Engineer: The target is the C-deglycosylation enzyme beta subunit from the Terrabacteria group.

Target sequence: MFDRYIVVEDTLKNVPDGVQFGARLPYYRGLGLSMIEAVDVTLDGQSVPPEDVSVTLSGQTYRVPDMEHEPDAVWNFGEVGTVTVRRPAGLPPGEHEVSVRFRLRVSYLPMLLTGQDRKVLRVGT

Starting minibinder: QSLKDYFEAALEDARNHPTDNAELLIEKIKSSLESYREKIKDPNSNKEELKILAVVIMAIAYVHAEKYSGNPEYAKEFKELFKEAEEILEELLQ

Backbone model:
């Protein structure tokens, strides 16, 4: 659900010890972080361990494994979260494939709701 | 749980969490419906899940057609999206 609007264009950049890009929650409204069962990141076809992925929302940073224990934090509708991947060498200049898959636990649904997006982004400075 | 039950649950959820960003929601729903039309053709897709998702989209579109009834262009878009989701559901039920 809501695939193509997850990975934000023109947001891929190197930072100290990592790589960042923007992402939107693939749902029609805001969800509490505890309702997000998985945020699976792949860079150039390589899966990133969840412990190396964090998300910054409204100035607060959450490691993906810690999100299910957050009682009050919300990813709002249309809010661009900053996804940070721990990667000491960063990414070389040029284009890279970024793939993100969310699995959402929505209480009235009998299955995990999956949203996935894949884009080729150029790393900026 | 029946499709009617999922529709009613989704209506309640959407009414309790309306969005003020109609244009982003319209684009997201269009993207979902486009994806569902592709997945109907895929023999490996979960058709029962697609029925539920189509019903969820119908509920979201219905609620926002009501919310934006004072904006003729947005209300029209959401009513059209409701009909598109209903057509997908009808195809899945055939």
């Amino acid at each position: 659900m809501f695939d193509r609007y997850i990975v934000v264009e023109d947001t891929l950049k190197n930072v100290p010890d990592g790589v960042q890009f923007g992402a939107r929650l693939p749902y029609y409204r805001g969800l509490g972080l505890s309702m997000i069962e998985a945020v699976d990141v792949t860079l150039d076809g390589q899966s990133v361990p969840p412990e190396d992925v964090s998300v910054t929302l409204s100035g607060q940073t959450y490691r993906v494994p810690d999100m299910e224990h957050e009682p009050d934090a919300v990813w709002n509708f249309g809010e661009v979260g900053t996804v940070t991947v721990r990667r000491p060498a960063g990414l070389p200049p040029g284009e890279h494939e970024v793939s993100v898959r969310f699995r959402l636990r929505v209480s009235y649904l009998p299955m995990l709701l999956t949203g996935q997006d894949r884009k080729v982004l150029r790393v900026g400075t | 749980q029946s499709l009617k039950d999922y529709f009613e649950a989704a209506l309640e959820d959407a009414r309790n969490h309306p969005t003020d960003n109609a244009e982003l929601l319209i684009e997201k729903i269009k993207s979902s419906l486009e994806s569902y039309r592709e997945k109907i053709k895929d023999p490996n897709s979960n058709k029962e899940e697609l029925k539920i998702l189509a019903v969820v989209i119908m509920a979201i579109a219905y609620v926002h057609a009501e919310k934006y009834s004072g904006n003729p262009e947005y209300a029209k878009e959401f009513k059209e999206l409701f009909k598109e989701a209903e057509e997908i559901l009808e195809e899945l039920l055939q």

Analyst: All structures and effects on binding here are model predictions, with no assay behind them.

Engineer: What does D13→S do in the binder's first helix?

Analyst: It makes a poorer predicted binder, so the starting design remains the parent. Aspartate forms a salt bridge with target R29 and hydrogen bonds with target Y28. Serine keeps some bonding to Y28 and still touches target Y108, but loses the bridge and a backbone hydrogen bond. The negative charge probably matters here.

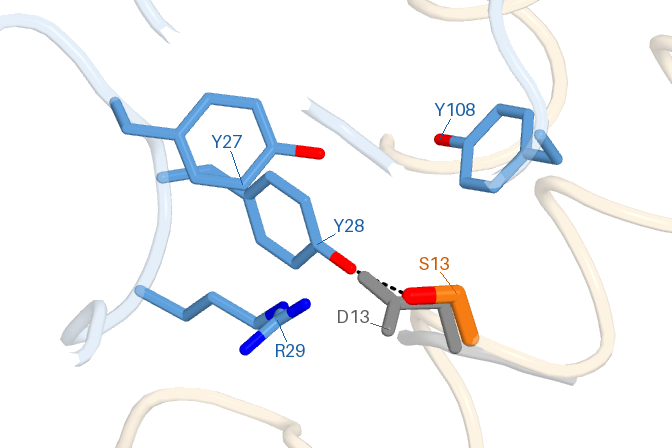
D13→S beside target Y28, R29 and Y108, with the old side chain gray, the new one orange and target residues blue. These views use one predicted model apiece and draw its polar contacts as dashes; the text counts only contacts that most of the models share.

Engineer: What about A10→Q + E38→H + E49→D?

Analyst: The calculation disfavors this mutant. In helix 1, glutamine keeps alanine's contact with target Y108 and adds hydrogen bonds to it and to target Y28. Position 38 stays off the interface, and 49 still meets target M111. These contacts don't explain the decline, and no single replacement can be blamed.

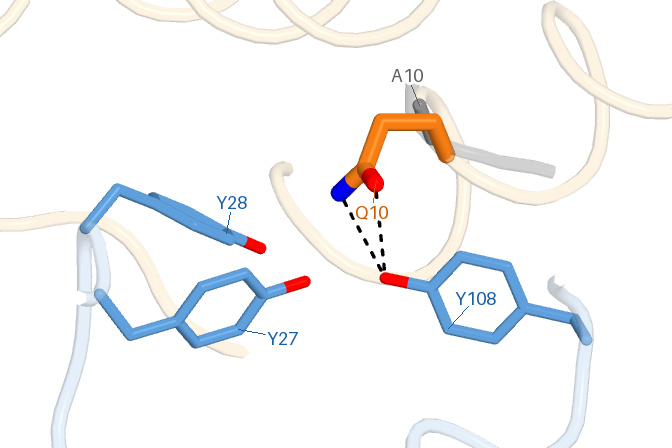
A10→Q near target Y27, Y28 and Y108.

Engineer: And K28→L, in helix 2?

Analyst: Predicted binding is about the same, and the parent stays. Lysine lies among target F2, Y5 and F77 and hydrogen bonds to the backbone of target L25 and Y27. Leucine gives up those bonds but keeps the aromatic neighbors, perhaps an even trade.

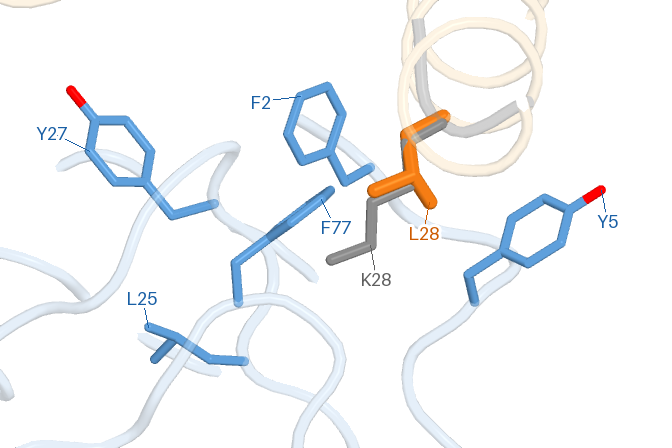
K28→L among target F2, Y5, L25, Y27 and F77.

Engineer: How does K28→M compare?

Analyst: It is a better predicted binder and becomes the parent. Methionine also drops the backbone bonds while touching target F2, Y5 and F77. Since leucine does likewise without a gain, removing the charge can't be the whole explanation. A flexible, unbranched, sulfur-containing chain may fit better between the rings.

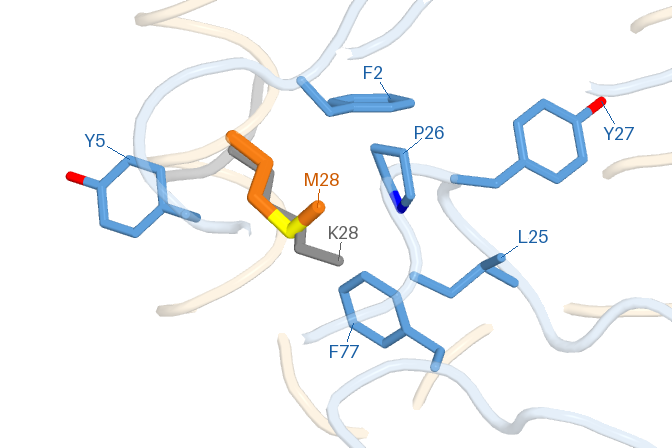
K28→M among target F2, Y5, L25, Y27 and F77.

Engineer: What happens with Y6→I + I29→F + I57→Y?

Analyst: The mutant comes out level with the parent and isn't kept. In helix 2, phenylalanine at 29 rests against target F2, which isoleucine only grazes. In helix 3, tyrosine at 57 retains the contacts with target M1 and F2. But position 6 loses most of its hold on target P110, and binder D13 loses a backbone bond to target Y28. Gains and losses may cancel.

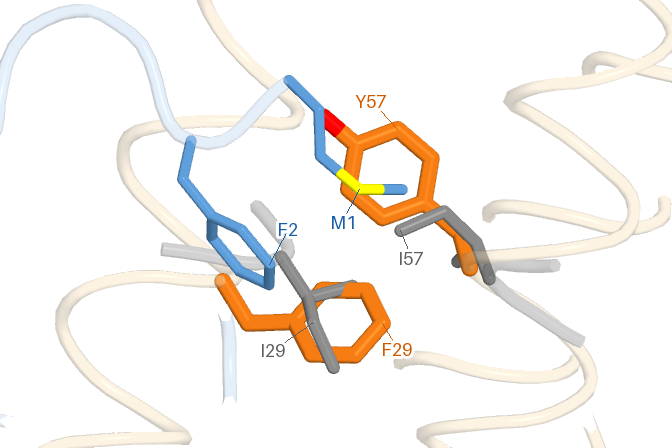
I57→Y and I29→F beside target M1 and F2.

Engineer: Does K4→R change anything?

Analyst: The calculation is indifferent, so the parent stands. Both side chains are positive, and neither makes lasting contact with the target from this spot in helix 1. Binder V56 slips off target M1, at no evident cost.

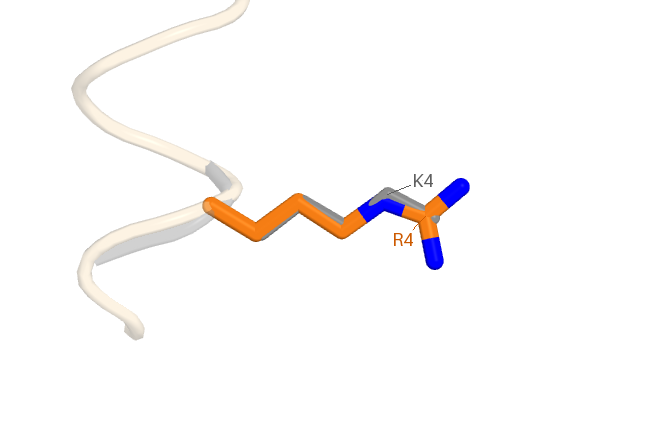
K4→R, with no target residue close enough to draw.

Engineer: And E86→L, in helix 4?

Analyst: It is neither favored nor disfavored, and is left behind. Neither glutamate nor leucine engages the target, which probably explains why so different a side chain matters so little. Elsewhere, binder N21 loses touch with target F77.

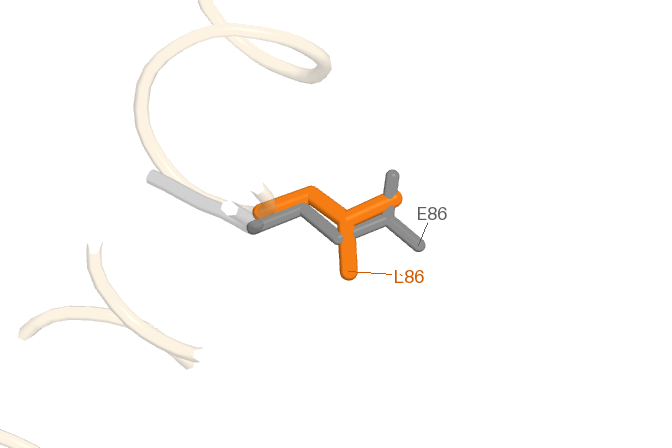
E86→L, with no target residue in range.

Engineer: What about the binder's L25→N, in helix 2?

Analyst: Predicted binding holds steady, and the parent is retained. Leucine nestles against target Y28 and F77. Asparagine keeps F77 and swaps the nonpolar Y28 contact for a hydrogen bond to its backbone. Binder H64 picks up Y28, while contacts with target M1, F2 and R4 thin out. A polar group seems tolerable here when it finds a partner.

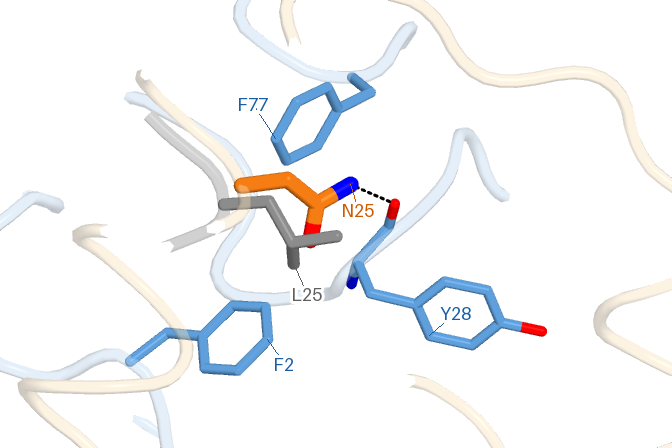
Binder L25→N near target F2, Y28 and F77.

Engineer: How does H17→R + Y36→L + E49→D fare?

Analyst: This mutant is a poorer predicted binder. Histidine, in the loop after helix 1, lies against target R29, and arginine there brings like charges together. Position 36 loses its faint contact with target M1, while 49 stays on target M111. Repulsion is a plausible cause, though E49→D also appears in an earlier disfavored mutant and could contribute.

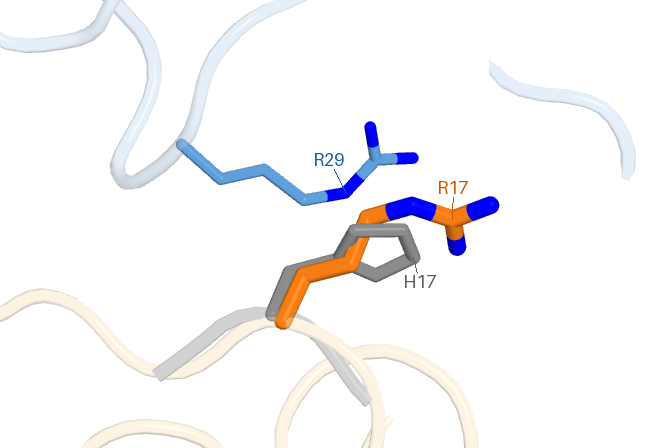
H17→R next to target R29.

Engineer: What does E27→D do?

Analyst: It leaves the prediction essentially unchanged and isn't adopted. From helix 2, glutamate both touches and hydrogen bonds to target Y5. The shorter aspartate only touches it, suggesting that the bond adds little.

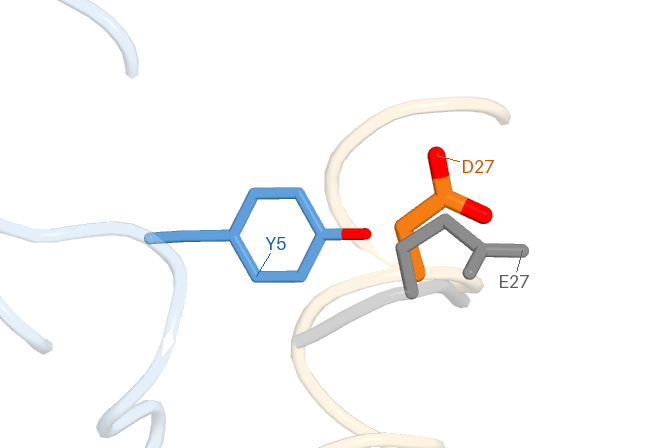
E27→D beside target Y5.

Engineer: And A9→E + H17→N + Y36→I?

Analyst: The calculation rates it about equal to the parent, which stays. Glutamate at 9 meets target Y108 as alanine does, and isoleucine at 36 loses the light touch on target M1. Asparagine at 17 keeps the contact with target R29 without adding charge. That fits the repulsion explanation for arginine, although neither replacement at 17 is seen alone.

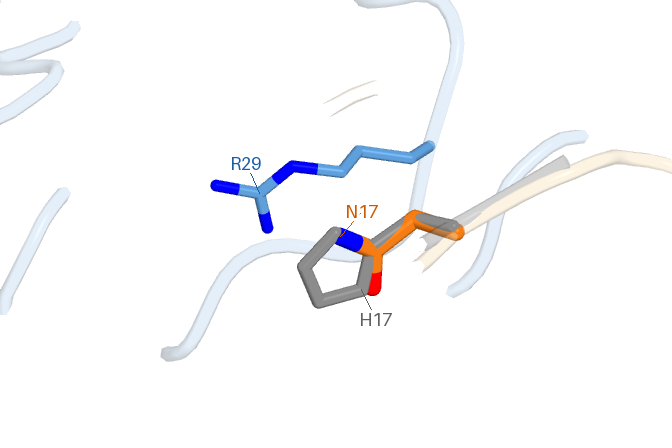
H17→N next to target R29.

Engineer: What about I29→W?

Analyst: There is no real predicted change, so isoleucine remains. Tryptophan turns a glancing contact with target F2 into firmer packing against both M1 and F2. Yet binder D13 loses its backbone bond to target Y28 and its close packing with target R29, just as in the mutant containing I29→F. A large ring here may gain in one place by disturbing another.

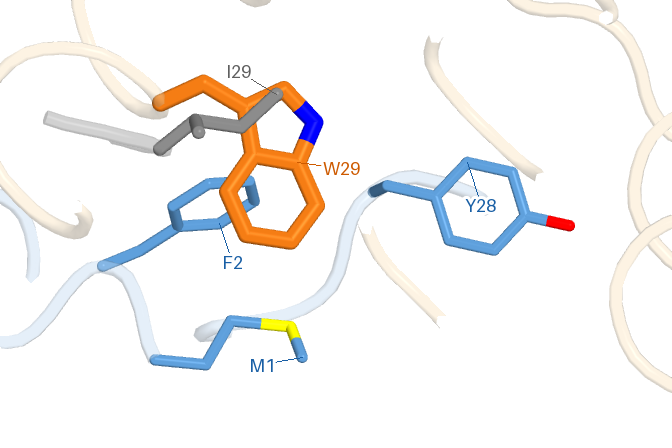
I29→W near target M1, F2 and Y28.

Engineer: How about S32→Y, further along helix 2?

Analyst: The calculation disfavors it. Serine hydrogen bonds to the backbone of target F2. Tyrosine instead bonds to target D3 and the backbone of target P26, while binder M28 loses F2 and binder S31 loses target R4. The ring is probably too bulky to preserve the close fit around the target's N-terminus.

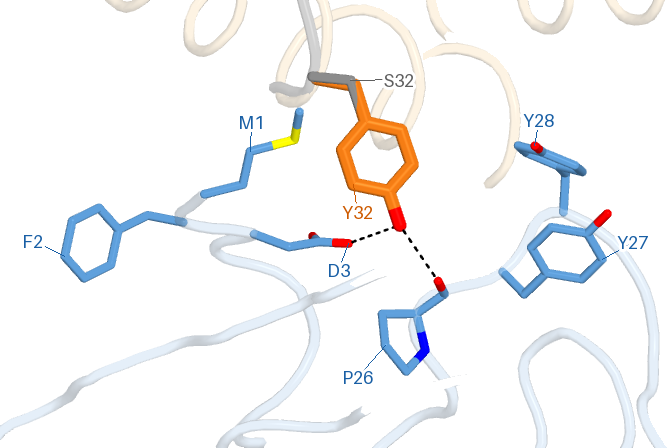
S32→Y among target M1, F2, D3 and P26.

Engineer: What comes of A10→Y + A14→L + L53→M?

Analyst: A far poorer predicted binder. Tyrosine at 10 reaches beyond target Y108 to Y27, Y28 and L109, and position 53 shifts from target M111 to L109 and L113. Leucine at 14 still touches target Y28, but the backbone bonds to Y28 from both binder positions 13 and 14 disappear. Enlarging the alanines may push helix 1 off its seat, though the three replacements can't be judged separately.

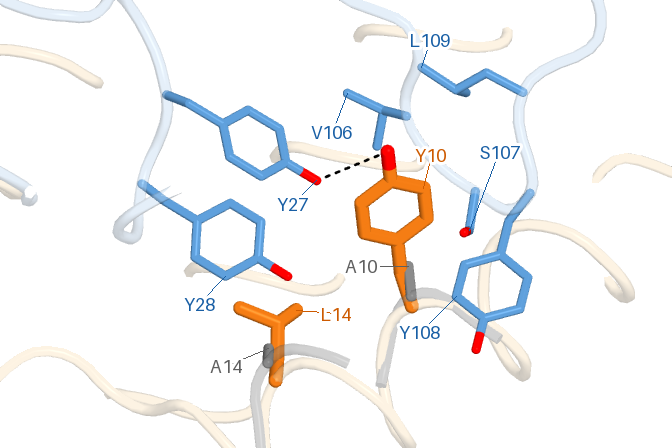
A10→Y and A14→L against target Y27, Y28, Y108 and L109.

Engineer: And L24→I, in helix 2?

Analyst: This one is disfavored. Both isomers touch target F77, but with isoleucine, binder L25 loses F77 and binder E27 and S31 lose interactions with target Y5. New contacts with target M1, D3 and Y27 evidently don't compensate. Branching close to the backbone may alter how the helix sits.

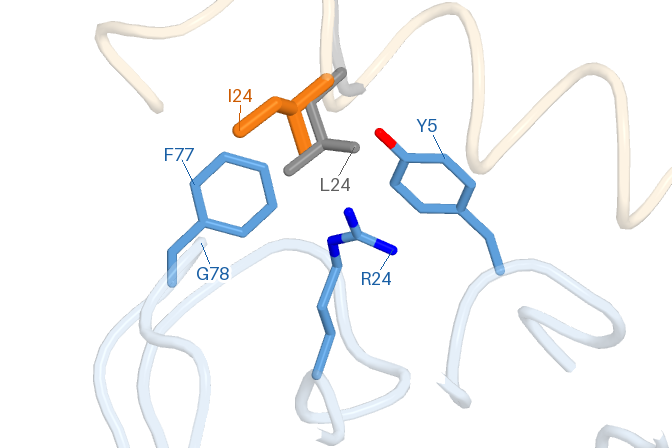
L24→I near target Y5, R24 and F77.

Engineer: What does K4→R + S32→T + S35→D do?

Analyst: The mutant is favored and becomes the parent. Threonine at 32 keeps serine's bond to the target F2 backbone and adds contact with target M1. At 35, also in helix 2, serine merely brushes target D3, whereas aspartate forms a salt bridge with target R4 despite sitting near D3's like charge. Some contact with target Y5 and M111 is lost. Binder R4 stays off the interface and is neutral alone, so the gain probably comes from 32, 35 or both.

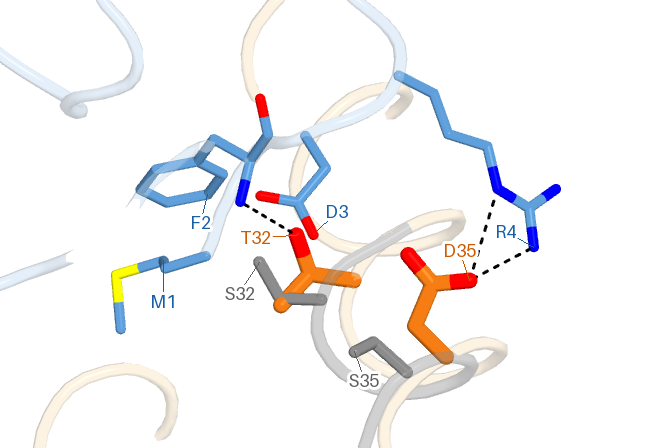
S32→T and S35→D beside target M1, F2, D3 and R4.

Engineer: Which design is best overall?

Analyst: That one, carrying K4→R + K28→M + S32→T + S35→D. It is a far better predicted binder than the start, with a confidently modelled interface.

Final sequence: QSLRDYFEAALEDARNHPTDNAELLIEMIKSTLEDYREKIKDPNSNKEELKILAVVIMAIAYVHAEKYSGNPEYAKEFKELFKEAEEILEELLQ

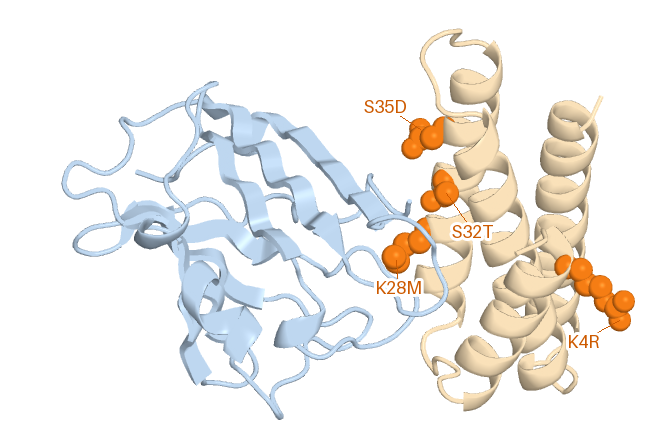
The final complex, with the target pale blue, the binder pale orange and side chains that differ from the start as orange spheres.

Engineer: So what does this target want from a binder?

Analyst: The predictions favor a close fit against its aromatic loop residues, with acids facing its arginines. In helix 2, that means methionine at 28 among target F2, Y5 and F77, leucine at 24 against F77, and a small hydroxyl side chain at 32 bonding to the F2 backbone. Binder D13 pairs with target R29 and bonds to target Y28, while binder E34 and D35 pair with target R4.

The best design also keeps alanines at 10 and 14, against target Y108 and Y28. Its nonpolar helix 3 residues I52, L53, V56, I57 and I60 cover target M1, F2, Y28, P110 and M111, though their individual worth is unsettled.

The calculation argues against serine at 13, isoleucine at 24 and tyrosine at 32. Less certainly, since the evidence comes from combined replacements, it argues against bulk at 10 and 14 and positive charge at 17. Extra contacts bring no reliable predicted gain when they displace existing ones.